Mutating a minibinder against a pentapeptide repeat protein

The target was a pentapeptide repeat-containing protein from Zarconia navalis.

Target sequence: MDSKIDGRMNVEQLKKDYDRGRRDFCCLDLGGTNLSGFTLDEVDFTGTNLSDADLSRVSLFGANLSHVDLSGANLRGANLERTNLEGACLHRSRLDLANLCHANLTGTDLKTATLKGAQIFAANLEDAADLWGAVLPDGTTVTTHARSA

Starting binder sequence: MTKAERIRILAAASFPGLSPEQRKEFLKKFDEILEKADPDDEEQLRKFAEELYDEVLPNVPFSREDVIKYLVKKIRKIKRQ

Here is the predicted structure of the unmutated complex.
Amino acid sequence: MDSKIDGRMNVEQLKKDYDRGRRDFCCLDLGGTNLSGFTLDEVDFTGTNLSDADLSRVSLFGANLSHVDLSGANLRGANLERTNLEGACLHRSRLDLANLCHANLTGTDLKTATLKGAQIFAANLEDAADLWGAVLPDGTTVTTHARSA
Amino acid sequence: MTKAERIRILAAASFPGLSPEQRKEFLKKFDEILEKADPDDEEQLRKFAEELYDEVLPNVPFSREDVIKYLVKKIRKIKRQ
């Protein structure tokens, strides 16, 4: 309620709402916010703007992130295990050391994202919409030359 | 890159802590399995996955059963394309 009055989501109010049991945070504008280190397990962020947000070391275990805008976001060390990222935009995002085990990445845009050291076991990264320029967990970069092999 | 080639490369990248030599060995063994695998023979697929795990992956931080199920799923996905 109060966060809409300011025209942008209030991070401190979001944390208080979460601690009181709220999980529905769909279609909000959290662009550029600092949520680093927060525990936001099981939240529904469907359609929320988190572009350029600092989500380093955030826990989003089991969260619904479908169609979220995470372009340019810092997700270093984040826990994204068992998240739904279907149709999310992760263009230019930093996912180094993130845990994406069991994540649903169907239709995700990962153009030029970095995933160095990320854990992707049982994630369906192969079903992403775009991996061009992404740095994979082993440090290699997806390029058109890999397609010719 | 075909979808099958993408699955192959990403499967090797799914396991943290593999040396470049271990990653190369994984891919070699995975390719040998793909040449012989029948996607409709569940018993065979599981046996191949168990052998691959035991030879290359026993020190990964995931349970043996989870890794075997994962490998069977990826082999089948490639072979049914």

All structures and binding effects described here were inferred by computation, not observed.

Mutant 1. Arg6Lys changed helix 1 of the binder, and Phe62Tyr a loop. Neither old residue had assignable contacts, since the starting design could not be placed reliably on the target. The mutant was predicted to grip about as firmly as the start, which remained the working design. Exchanging one positive side chain for another and adding a hydroxyl left the placement just as unresolved.

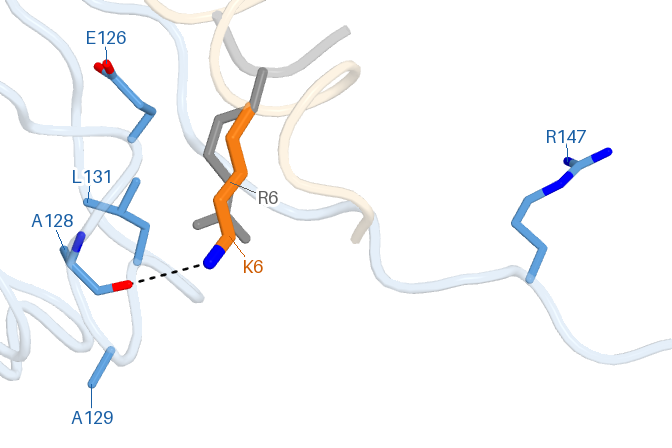
Arg6Lys, with the old side chain in gray, the new one in orange, and target residues including Glu126 and Leu131 in blue. Here and below, any dashes link polar atoms that lie close in one sampled model; the text follows the consensus of the predictions, so the two can differ.

Mutant 2. Arg23Leu in helix 2 and Lys77Met in helix 4 replaced two positive residues, whose contacts were unknown, with hydrophobic ones. Predicted binding went down relative to the working design, and both were dropped. There was still no dependable picture of the complex to explain why.

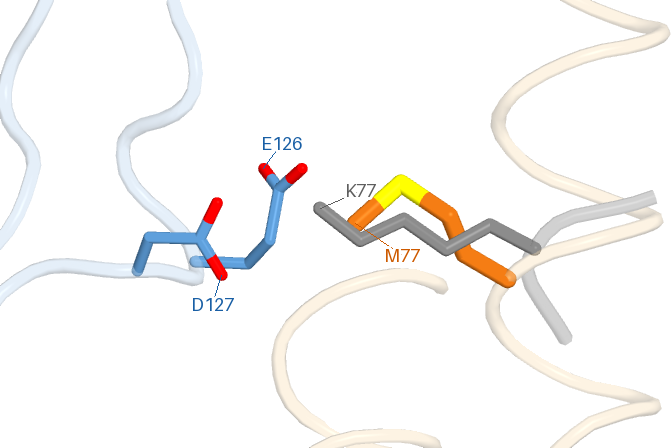
Lys77Met, shown with target Glu126 and Asp127.

Mutant 3. Ala13Leu enlarged a side chain in helix 1, alongside another try of Phe62Tyr; neither old residue had known partners. The binder bearing both was predicted to engage the target far more tightly, and became the working design. It now had a definite placement, with Leu13 against target Leu136 and Asp138, and Tyr62 against target Phe121. Leucine plausibly supplied a hydrophobic anchor beyond alanine's reach. Tyr62 had brought no gain in mutant 1, but Leu13 was never tested alone, so both may have been needed.

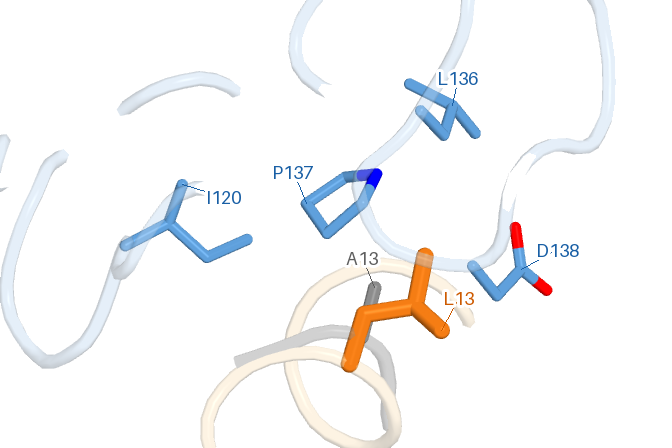
Ala13Leu, shown with target Ile120, Leu136, Pro137 and Asp138.

Mutant 4. Arg6Phe was paired with Tyr70Phe in helix 4. Arg6 had lain against target Glu126 and Leu131 and hydrogen-bonded to the backbone of Glu126 and Ala128, while Tyr70 had touched target Phe121 and Ala122. The computed expectation was stronger binding, and both mutations were carried forward. The phenylalanines kept the same packing partners, although the hydrogen bonds disappeared and binder Leu10 lost touch with target Ile120. Burying less polar groups beside these largely hydrophobic residues may have outweighed the losses.

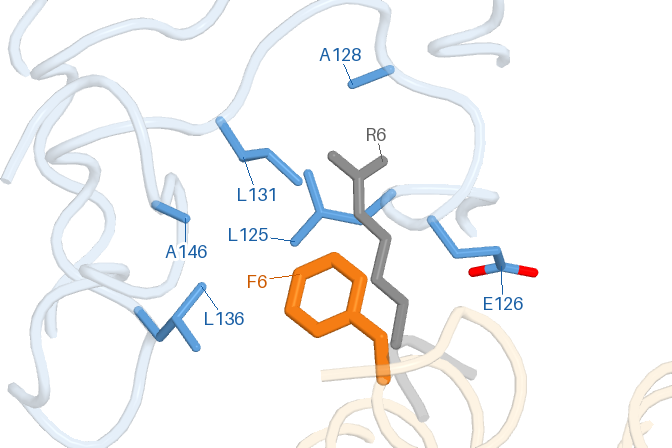
Arg6Phe, shown with target residues including Glu126, Ala128 and Leu131.

Mutant 5. Leu13Lys altered the residue resting on target Leu136 and Asp138, and Phe15Leu a loop residue touching target Phe121. This yielded a binder predicted to grip far less firmly than the working design, so it was discarded. Both new residues kept those partners, and Lys13 added a salt bridge to Asp138, but binder Ser14 lost contact with Phe121. The ion pair may not have repaid the cost of putting a charge beside Leu136, or of removing an aromatic neighbor from Phe121.

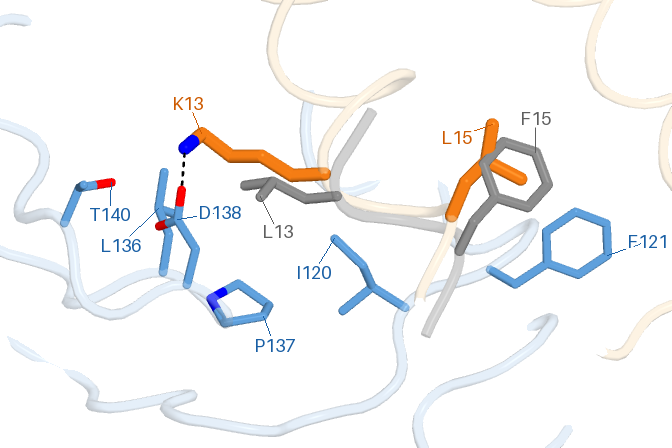
Leu13Lys and Phe15Leu, shown with target residues including Phe121, Leu136 and Asp138.

Mutant 6. Phe6Leu and Ala12Val both lay in helix 1. Phe6 had contacted target Glu126 and Leu131, whereas Ala12 had no consistent partner. Modelled binding went up, making this the working design. Leu6 retained both neighbors and Val12 still made no lasting target contact, so the contacts did not explain the gain. Leucine may have fitted more comfortably than a rigid ring, or valine may have acted within the binder.

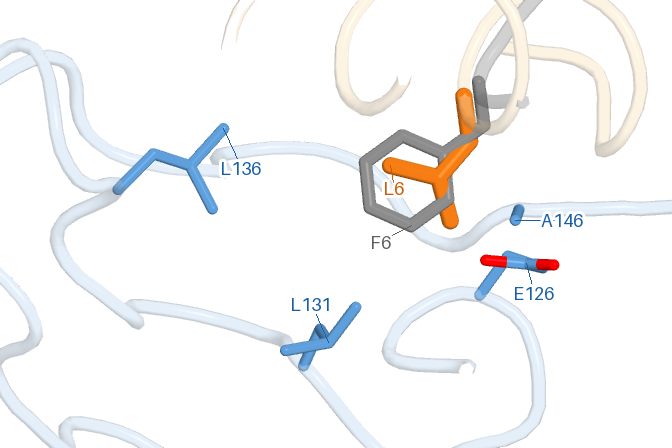
Phe6Leu, shown with target Glu126, Leu131, Leu136 and Ala146.

Mutant 7. Ser14Val in helix 1 and Asp66Glu in helix 4 enlarged two residues that touched target Phe121. The binder bearing them was predicted to engage far less tightly than the working design, and was set aside. Both still met Phe121, and Val14 also reached target Ile120. The space around the ring may have been too confined for the added bulk, though either mutation could have been responsible.

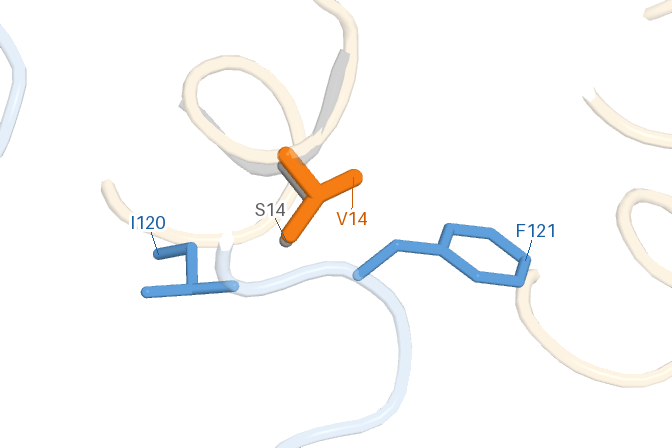
Ser14Val, shown with target Ile120 and Phe121.

Mutant 8. Lys3Ala shortened a helix 1 residue that lay along target Glu126 and formed a salt bridge with Asp127, while Tyr62Leu replaced a ring adjoining target Phe121. The prediction was that the pair weakened binding, and neither was kept. Ala3 had no persistent contact, whereas Leu62 still reached Phe121. Losing either the polar contact or the aromatic surface could account for the decline.

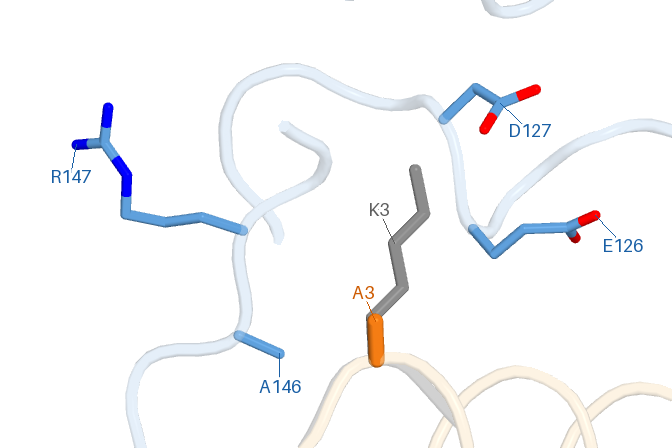
Lys3Ala, shown with target Glu126, Asp127, Ala146 and Arg147.

Mutant 9. Phe15Met changed a loop contact with target Phe121, and Lys74His a helix 4 residue salt-bridged to target Glu126. The resulting binder was computed to hold the target far less firmly, leaving the working design unchanged. Met15 stayed against Phe121, but His74 only grazed Glu126. Binder Lys3 gained a hydrogen bond to the Glu126 backbone, and binder Leu10 parted from target Leu136. Histidine, shorter and mostly neutral, was probably a poor substitute for lysine, and losing the Phe15 ring may have compounded the cost.

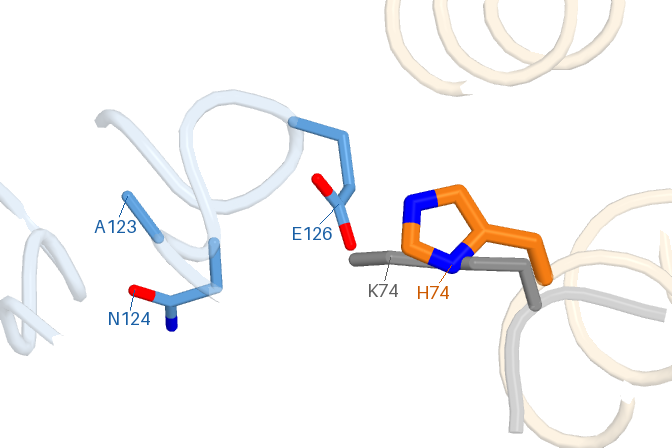
Lys74His, shown with target Ala123, Asn124 and Glu126.

Mutant 10. Tyr62Gln in the loop and Val67Ala in helix 4 changed two more neighbors of target Phe121. Predicted binding fell below that of the working design, so both were dropped. Gln62 maintained contact, but Ala67 scarcely reached the ring. Each mutation removed nonpolar surface, which likely left Phe121 less well covered.

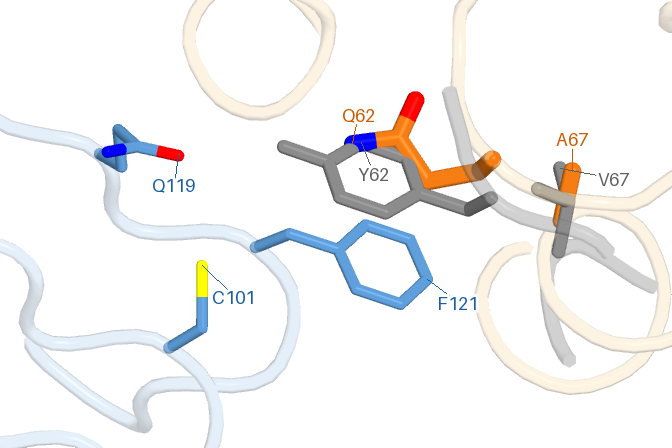
Tyr62Gln and Val67Ala, shown with target Cys101, Gln119 and Phe121.

Mutant 11. Leu6Tyr replaced the residue against target Glu126 and Leu131, and Phe70Tyr restored the original residue beside target Phe121 and Ala122. With these tyrosines, the binder was expected to engage far less tightly than the working design, and it was not kept. Both positions held their partners, and Tyr6 additionally touched target Ala146. Partly burying hydroxyls without good hydrogen bonds may have been costly. This would agree with the earlier gains that brought in Phe70 and Leu6, although neither was isolated.

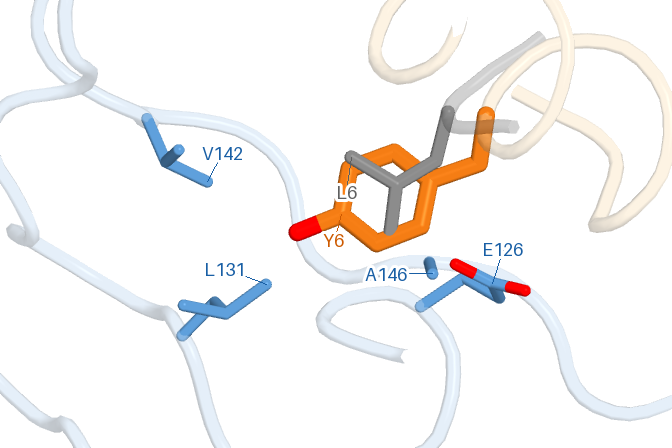
Leu6Tyr, shown with target Glu126, Leu131, Val142 and Ala146.

Mutant 12. Lys74Arg exchanged a salt-bridge partner of target Glu126, and Gln81Tyr changed the binder's last residue, which had no regular target contact. The computed verdict was weaker binding, and the working design stood. Arg74 hydrogen-bonded to the backbone of target Ala123 instead of pairing with Glu126, while Tyr81 found no stable partner. Keeping the charge had not preserved the salt bridge, perhaps because arginine differs in reach and shape. An indirect effect of Tyr81 remained possible.

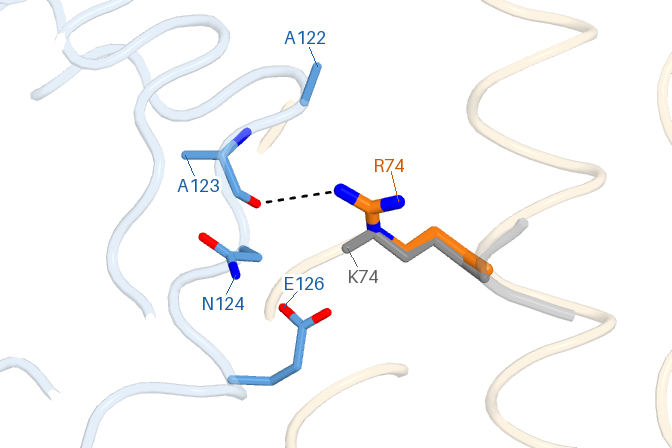
Lys74Arg, shown with target Ala122, Ala123, Asn124 and Glu126.

Mutant 13. Leu10Lys in helix 1 came with Lys77His in helix 4. Leu10 had nestled against target Leu125, Glu126 and Leu136, while Lys77 had lain along target Glu126 and formed salt bridges with it and Asp127. The pair yielded a far looser predicted grip than the working design had, and was discarded. The binder could no longer be placed reliably, so no new contacts could be read. A charge in a hydrophobic patch and the loss of a charge beside two acids were both plausible causes.

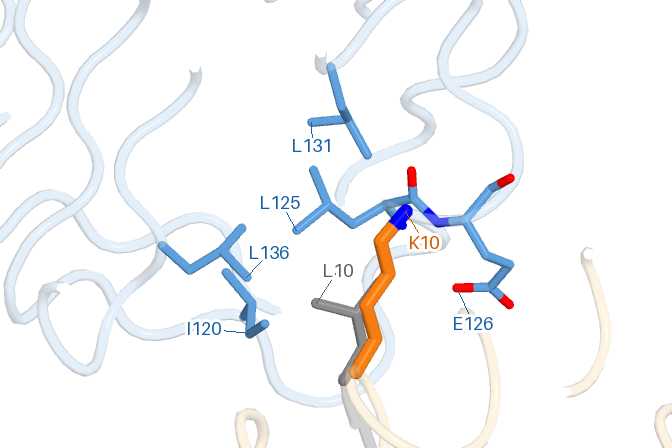
Leu10Lys, shown with target residues including Leu125, Glu126 and Leu136.

Mutant 14. Ile7Tyr enlarged a helix 1 residue touching target Glu126, and Val67Ile one touching target Phe121. Modelled binding dropped sharply relative to the working design, and neither was retained. The new residues kept their partners, but binder Lys3 and Leu6 both came away from Glu126, and Lys3 lost its salt bridge to target Asp127. Extra bulk at either site may have displaced the beginning of helix 1.

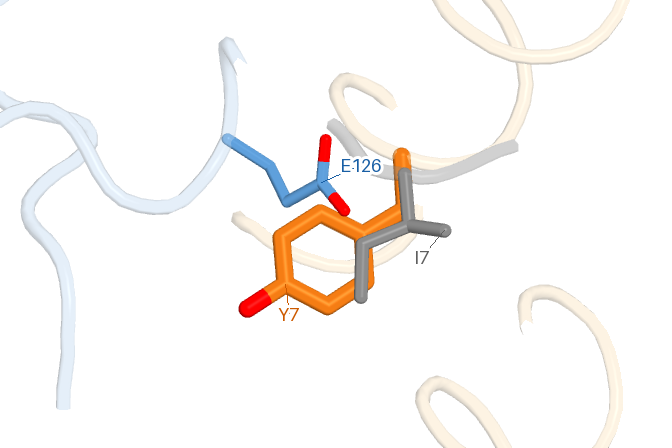
Ile7Tyr, shown with target Glu126.

Mutant 15. Lys3Gln neutralized the residue that met target Glu126 and Asp127, and Phe70Thr removed the ring against target Phe121 and Ala122. This binder was predicted to engage about as tightly as the working design, which stayed in place. Gln3 hydrogen-bonded to the Glu126 backbone, and its own backbone bonded to that of target Ala146. Thr70 kept only Phe121, while binder Lys74 gained a hydrogen bond to the backbone of target Ala123. These bonds may have offset the lost salt bridge and packing.

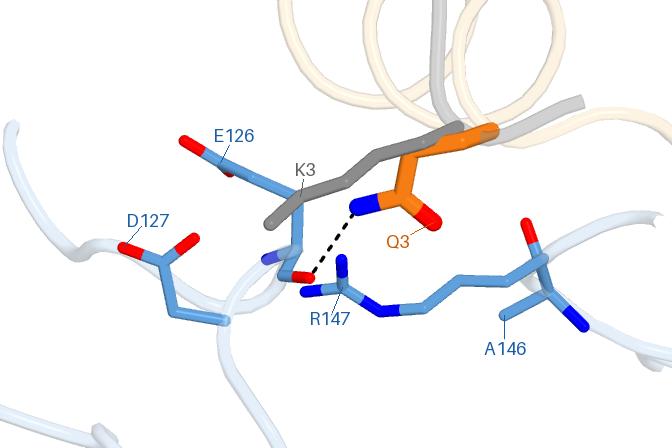
Lys3Gln, shown with target Glu126, Asp127, Ala146 and Arg147.

Mutant 16. Ser14Tyr enlarged a small neighbor of target Phe121, and Lys74Gln removed a charge paired with target Glu126. The expectation from modelling was greatly weakened binding, so both were rejected. Tyr14 touched target Ile120 and Phe121 and hydrogen-bonded to Glu126 and the backbone of Ala123 and Leu125. Gln74 made a hydrogen bond to Glu126 in place of the salt bridge. Crowding at position 14, the lost charge, or both apparently outweighed the new contacts.

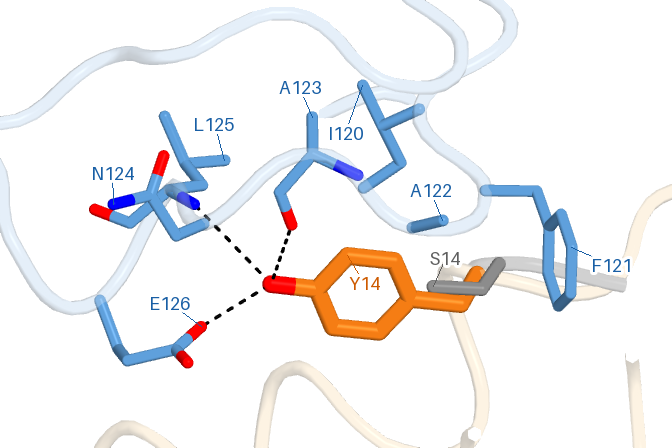
Ser14Tyr, shown with target residues including Ile120, Phe121, Ala123, Leu125 and Glu126.

The best design overall was mutant 6, which differed from the start by Arg6Leu, Ala12Val, Ala13Leu, Phe62Tyr and Tyr70Phe. It had a confidently modelled interface and was predicted to bind far better than the starting design.

Final binder sequence: MTKAELIRILAVLSFPGLSPEQRKEFLKKFDEILEKADPDDEEQLRKFAEELYDEVLPNVPYSREDVIKFLVKKIRKIKRQ

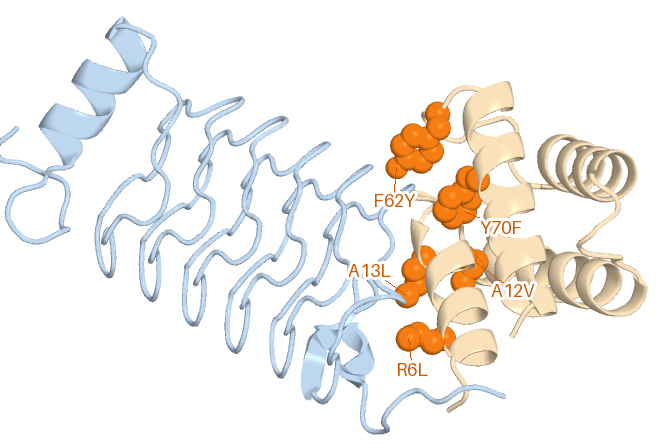
The whole final complex, with the target in pale blue, the binder in pale orange, and side chains that differ from the start as orange spheres.

Taken together, the predictions favored a binder that met this target with helices 1 and 4 and nearby loops, though paired mutations left individual preferences tentative. Helix 1 did best with an aliphatic face, in which Leu6, Ile7, Leu10 and Leu13 covered target Leu125, Glu126, Leu131 and Leu136. Around target Phe121, the favored arrangement combined aromatic residues at binder positions 15, 62 and 70 with compact Ser14, Asp66 and Val67. Binder lysines at 3, 74 and 77 complemented the target's acidic Glu126 and Asp127, although glutamine at 3 and threonine at 70 were tolerated together.

The predictions disfavored designs with lysine at binder position 10 or 13, tyrosine at 6, or larger side chains at 7, 14, 66 or 67, as well as those lacking the ring at 15 or 62 or the lysine at 74 or 77. Added contacts alone were a poor guide: what the predictions favored was close-fitting hydrophobic coverage, bordered by lysines that reached the target's acids.